Client: The target is a MoaD/ThiS family protein from Gammaproteobacteria, possibly one domain of it: MTTVTVRIPSPLRSHADGQAELTVSGATVGEILVELARRYPALGQRLLTPEGAVRPYVNLFVGERNLNALAGLDTPLQGGEVISVLPAVAGGQRGKGIRRA

The starting binder is a nanobody, numbered sequentially along its chain: QVQLVESGGGLVQPGGSLRLSCAASRSIAGAVLLGWYRQAPGKERESVASHLYGRLKMYADSVKGRFTISRDNAKNTVYLQMNSLKPEDTAVYYCTTRYFGESELSWGQGTQVTVSS

A model of the two together, with the target as the first chain:
């Protein structure tokens, strides 16, 4: 059984019983998200579209790697990974806080 | 490539019910997504219902409580039960699938649903 830790950002914790981290089992990122959505329907609606895609205002990381640089929801998991759920800012990612010229 | 054939559409009065069927040419037991989309005249296609990883059913807000997606793996058939139909449900309904490793949805040809008094 492959288990990972999912980190929930502060704005979404009310949809996960106030928890900042959850332990979830699944073989791929898609299975992790679907299991989260099954356990916490309101959280699931904030993470997934009805067609099962990640909402555009949400970024997912497996460790330090953005999911978009991996195999998306089909990305396999080894166990012990940390998946971070982060809000995305409209108009792009500026995660380092420095504007580039 | 999977082929999908929808059936069960038709004309129905407001408040009525229809059940759509989608026959698949490939086993649906392994699909990571089974879904229904619809497209009304002059509008973009929208997701109506999906069944993800065999674990989670999701619905558009406009159909929650009225529509139910289901499947029969032995018959390779996906269903959409539509109750309490409204004129705004009028659209062509499309069955969709995606299997592990695929980047795009596969689509059926669609079946017309018309809700009118």

Where does it sit?

Consultant: Its CDR2 loop covers a target helix carrying E31, V34 and A37, plus the target loop from L48 to G52. Its CDR3 reaches target D74. All structures and binding effects here are computed predictions, not laboratory measurements.

Client: What's the verdict on L33P with Y59F?

Consultant: Unfavourable, with weaker predicted binding. Binder L33, in CDR1, rests against target E51, which proline only grazes. In CDR2, Y59 brushes target P50, while phenylalanine keeps no steady contact. Either replacement could be responsible, and the starting design remains the current lead.

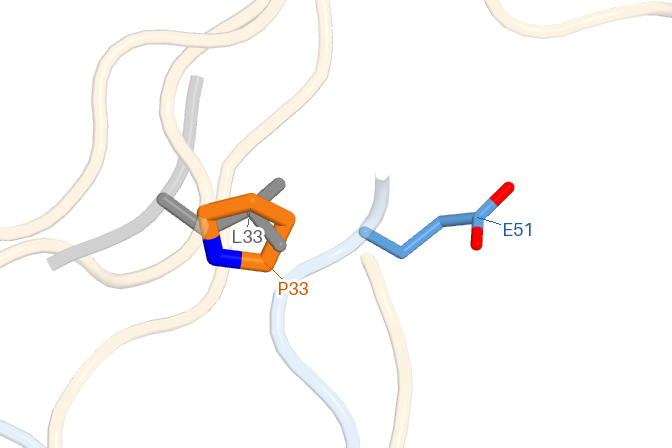
L33P beside target E51, with the old side chain gray, the new one orange and target residues blue. These views use one predicted model apiece and draw its polar contacts as dashes; the text goes by what most predictions agree on, which may be fewer bonds.

Client: Would the binder bind better or worse after R98F?

Consultant: Far worse, according to the prediction. R98 in CDR3 forms a salt bridge with target D74, and the variant cannot be placed reliably. Phenylalanine has no charge to offer that carboxylate, which probably explains the loss.

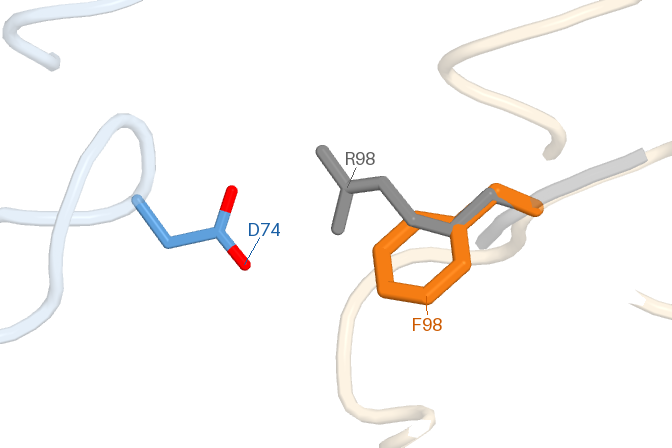
R98F near target D74, with the variant laid onto the earlier design's pose.

Client: Does the L52Y variant outperform the current lead at binding?

Consultant: No, it is predicted to underperform. Binder L52 lies against target V34 and G52, and with tyrosine the docking becomes uncertain. A large ring with a hydroxyl may fit poorly between that helix and loop.

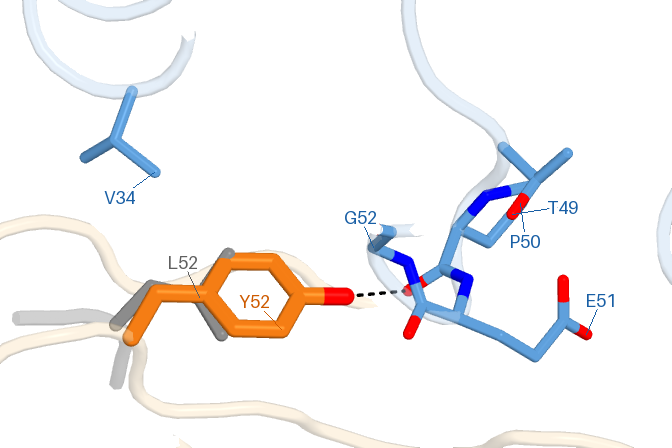
L52Y among target V34, P50, E51 and G52.

Client: Tighter or looser binding after L52V with R55Y?

Consultant: Much looser, as modelled. Valine shortens the side chain reaching target V34 and G52. Tyrosine removes the charge of binder R55, which pairs with target E31 and also leans on V34. No dependable pose emerges, and the two effects cannot be separated.

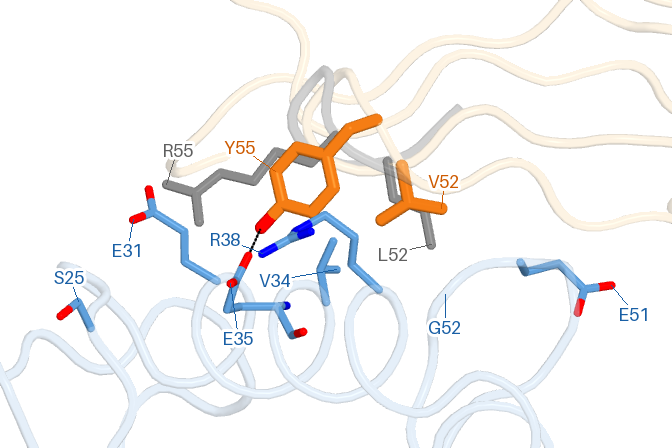
L52V and R55Y with target E31, V34, E51 and G52.

Client: What's the verdict on R55K with L56R?

Consultant: Strongly unfavourable, with much weaker binding expected and no trustworthy placement. Lysine keeps the positive charge near target E31, whereas arginine puts a new charge where binder L56 covers target V34 and A37. That nonpolar patch may resist it, though this pair alone cannot show that.

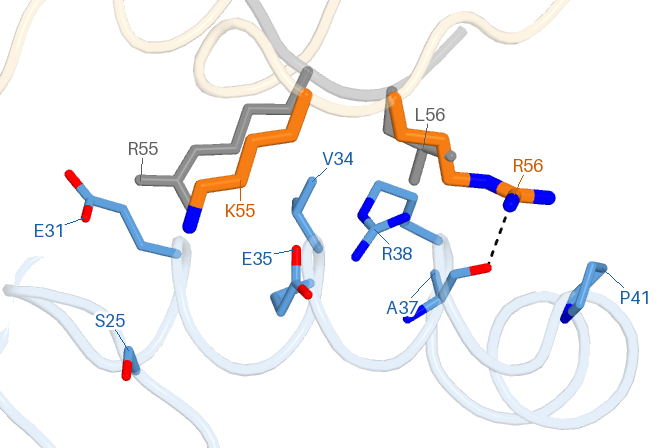
R55K and L56R with target E31, V34, A37 and R38.

Client: Would binding be better or worse after L52N?

Consultant: Far worse in the prediction, with no settled pose. Asparagine is close to leucine in size but polar, so the contact with target V34 and G52 seems to need hydrophobic character as well as fit.

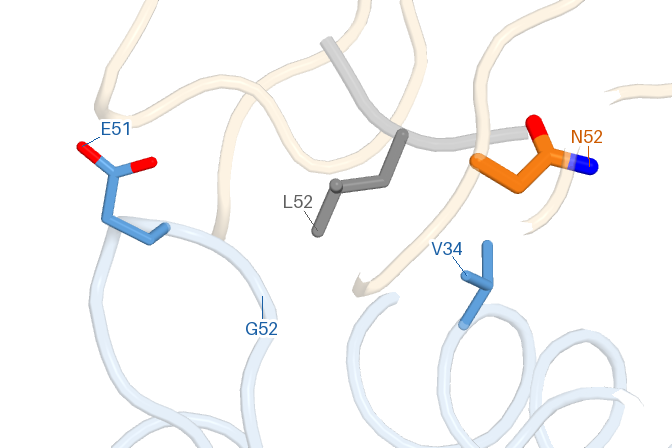
L52N beside target V34, E51 and G52.

Client: Does R55K alone outperform the current lead?

Consultant: Yes, it is predicted to bind better, and it becomes the current lead. Lysine still touches target V34 but loses the salt bridge to E31, so the contacts don't explain the gain. The result does point to L56R as the trouble in the earlier pair.

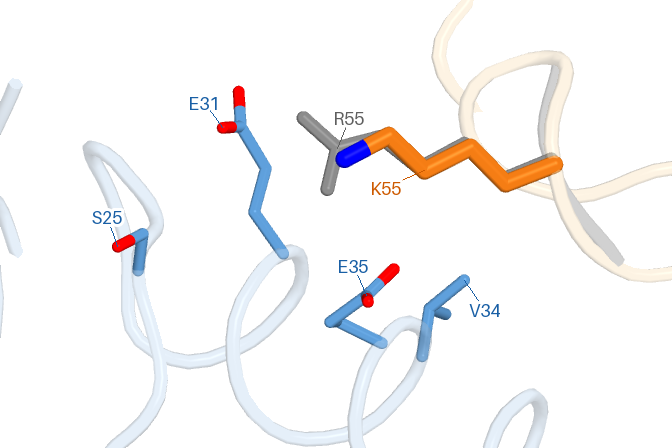
R55K near target E31, V34 and E35.

Client: Tighter or looser after F100M?

Consultant: Tighter, as computed. F100 in CDR3 lies against target D74, and methionine keeps that contact while also reaching target T28. Its flexible chain may follow this surface better than a rigid ring. The current lead now carries R55K and F100M.

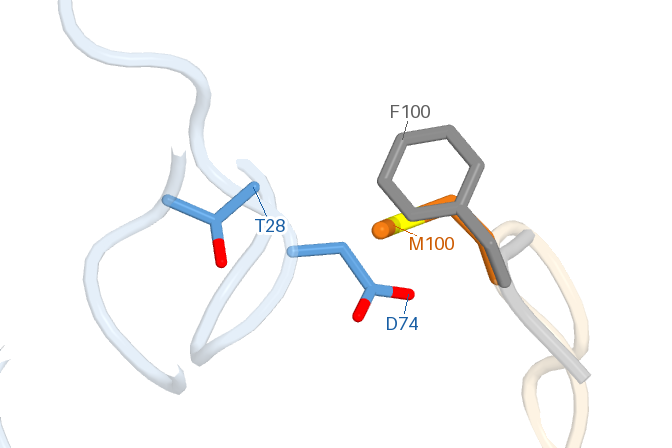
F100M with target T28 and D74.

Client: What's the verdict on L33A with L52M?

Consultant: Unfavourable: predicted binding weakens. Binder L33 only skims target E51 in the current lead, and alanine makes no lasting contact. Methionine at 52 keeps target G52 but loses V34. That lost hydrophobic contact is a plausible cause, though neither replacement is isolated.

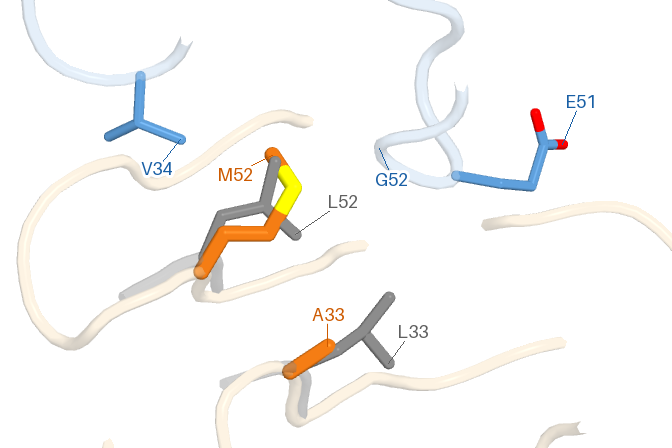
L33A and L52M with target V34, E51 and G52.

Client: Would the binder do better or worse with M58I and Y59L?

Consultant: Neither, binding is expected to be similar. Binder M58 spans target L48, T49 and P50, while isoleucine keeps only P50. Position 59 has no steady contact before or after. The narrower coverage seems tolerated, but neither replacement is carried forward.

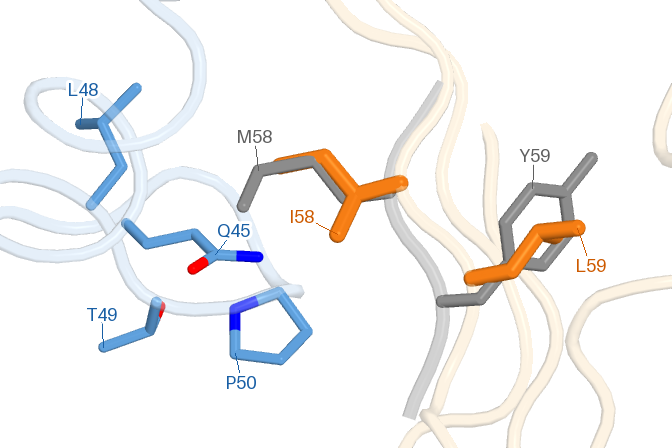
M58I and Y59L near target L48, T49 and P50.

Client: Does the E102N variant outperform the current lead?

Consultant: No, they are predicted to perform alike. Glutamate and asparagine at this CDR3 position both just brush target D74, so removing the negative charge probably relieves little repulsion. The binder keeps E102.

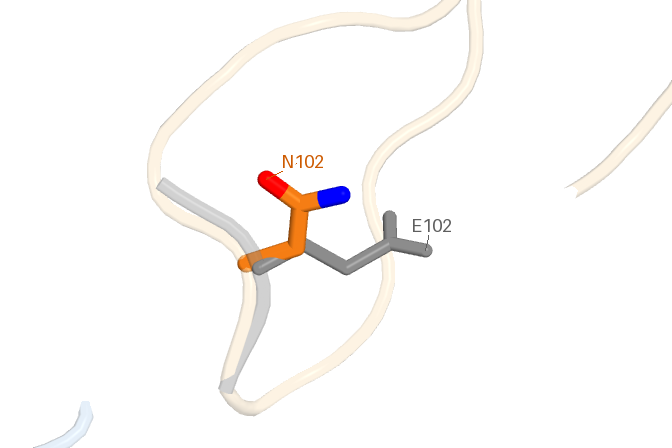
E102N, with no target residue close enough to be drawn.

Client: Tighter or looser after M100H with G101N?

Consultant: Much looser, by prediction. Histidine adds a hydrogen bond to target D74 but gives up T28, and the backbone at binder 101 still bonds to D74. Lost packing or the loss of glycine's flexibility could be the cost. An extra hydrogen bond is no guarantee of improvement.

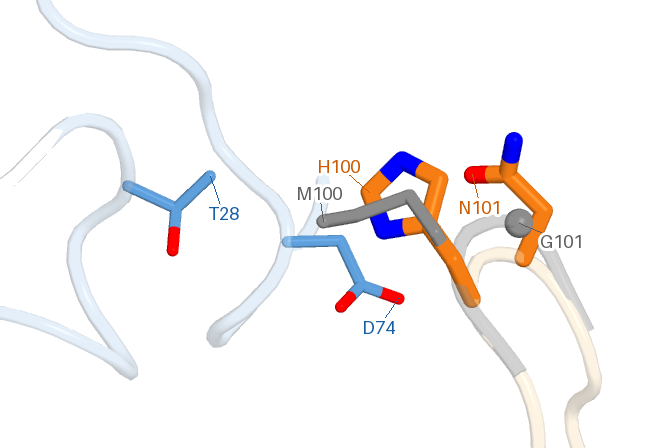
M100H and G101N with target T28 and D74.

Client: What's the verdict on L33A with S50Y?

Consultant: Favourable: predicted binding improves. Binder S50 hydrogen-bonds to the backbone of target P50, whereas tyrosine lies against both P50 and E51. The binder's framework engages further too: Y37 and S47 gain hydrogen bonds to target E51, and S47 meets target P50.

Position 33 only grazes E51 either way. Alanine might make room for the ring, but the credit belongs to the pair, and both join the current lead.

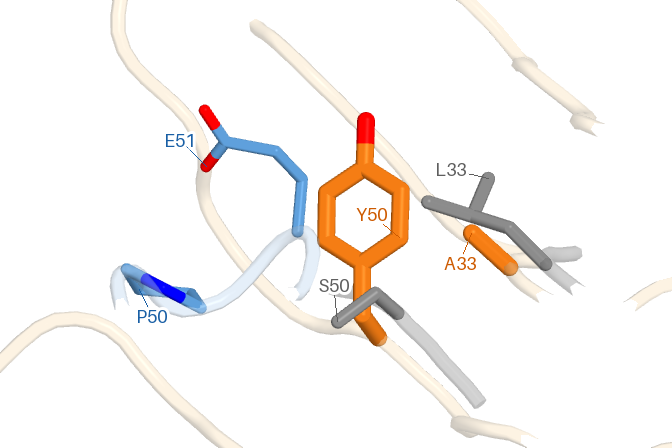
L33A and S50Y beside target P50 and E51.

Client: Would binding be better or worse after Y59G?

Consultant: Far worse, as modelled, and the placement becomes unreliable. Binder Y59 hardly touches target P50, so contacts don't account for this. Since leucine is tolerated here alongside M58I, a substantial side chain may support the binder's local structure in a way glycine cannot.

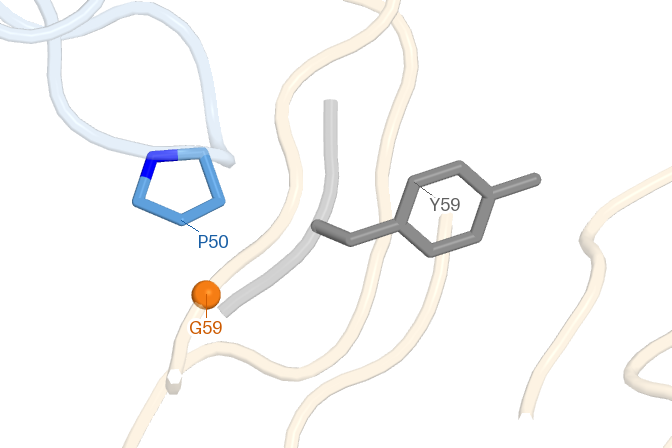
Y59G near target P50, with the variant laid onto the earlier design's pose.

Client: Does the variant with R98F and G101R outperform the current lead?

Consultant: No, it is predicted to underperform badly. Binder R98 and the G101 backbone both hold target D74, and the variant finds no convincing pose. An arginine at 101 apparently cannot stand in for the one at 98, and it may also strain the loop.

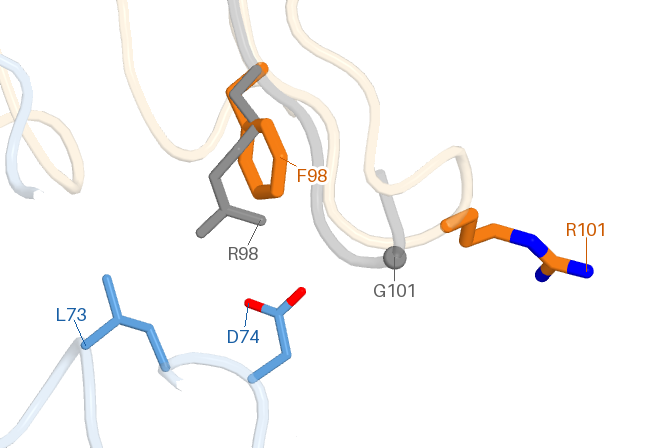
R98F and G101R near target L73 and D74, overlaid on the earlier design's pose.

Client: Tighter or looser after A33K?

Consultant: Looser, in the prediction. Where alanine only skims target E51, lysine bonds to its backbone, and binder Y50 gains hydrogen bonds to the target backbone at P50, E51 and G52. However, binder Y37 loses its hold on E51, and S47 no longer rests on P50. Those framework contacts may be worth more than the new bonds, and A33 stays.

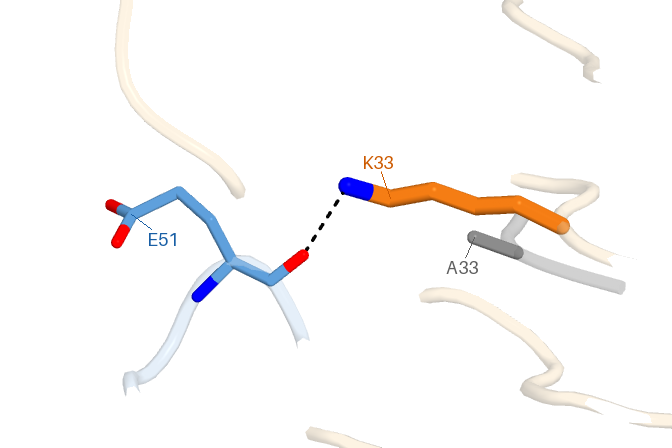
A33K beside target E51.

Client: What's the verdict on Y50R with M100T?

Consultant: Very unfavourable, with much weaker computed binding. Arginine touches target E51 and bonds to its backbone, but forms no salt bridge and loses target P50. Binder Y37 and S47 lose their bonds to E51, and S47 leaves P50. Threonine gives up target T28 and scarcely reaches D74. Either weakened patch could contribute.

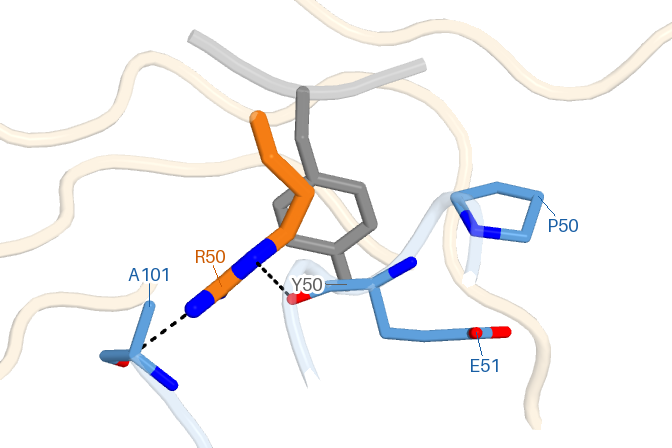
Y50R with target P50, E51 and A101.

Client: Would the binder bind better or worse after L56I with Y59R?

Consultant: Far worse is the prediction, with no reliable docking. Binder L56 now lies across target V34, A37 and R38, and isoleucine, branching nearer the backbone, may fit that helix poorly. Y59 only brushes target P50, but arginine there could unsettle the binder itself. The cause remains open.

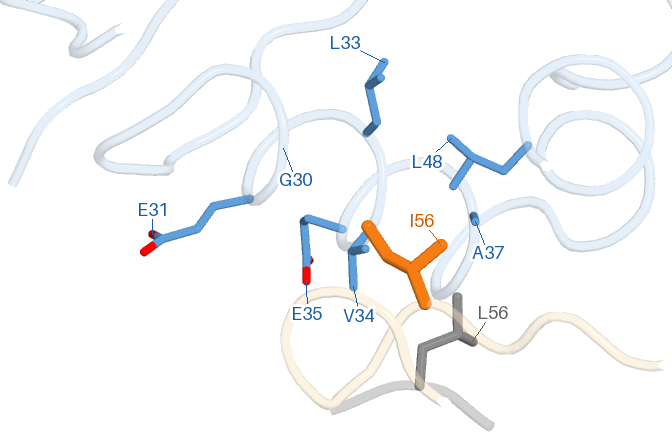
L56I near target V34 and A37, with the variant laid onto the earlier design's pose.

Client: Which design comes out best overall?

Consultant: The one carrying L33A, S50Y, R55K and F100M. It is predicted to bind far better than the start, with a confidently modelled interface. Its sequence is: QVQLVESGGGLVQPGGSLRLSCAASRSIAGAVALGWYRQAPGKERESVAYHLYGKLKMYADSVKGRFTISRDNAKNTVYLQMNSLKPEDTAVYYCTTRYMGESELSWGQGTQVTVSS

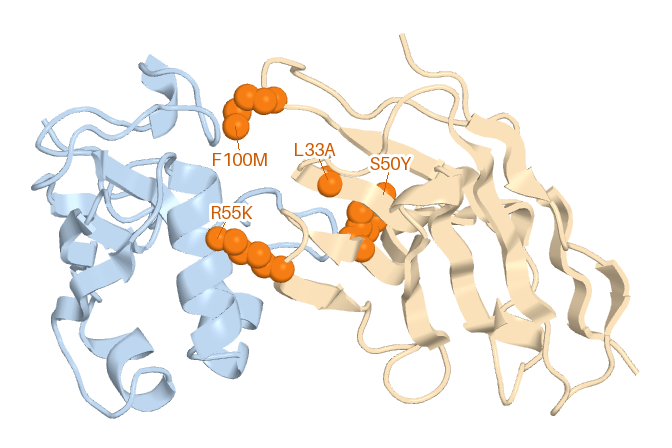
The whole final complex, with the target pale blue, the binder pale orange and the side chains that differ from the start as orange spheres.

Client: So what does this target want from a binder?

Consultant: The predictions favour covering three patches. On the target helix around V34, they favour leucines at binder 52 and 56, with Y53 alongside, although no variant tests Y53. Lysine does better than arginine at 55, even though it has no steady contact in the final complex, so a salt bridge to target E31 appears dispensable.

On the target loop around P50 and E51, they favour tyrosine at binder 50 paired with alanine at 33, with framework Y37 and S47 hydrogen-bonding to E51. A hydrophobic side chain at binder 58 covers the P50 side. At target D74, they favour the charge of binder R98, the backbone of G101 and a flexible, nonpolar M100 that also reaches target T28.

They argue against removing R98, replacing L52, putting a charge at 56 or reducing 59 to glycine. They also warn against chasing new hydrogen bonds at the expense of existing packing or the framework's hold on target E51.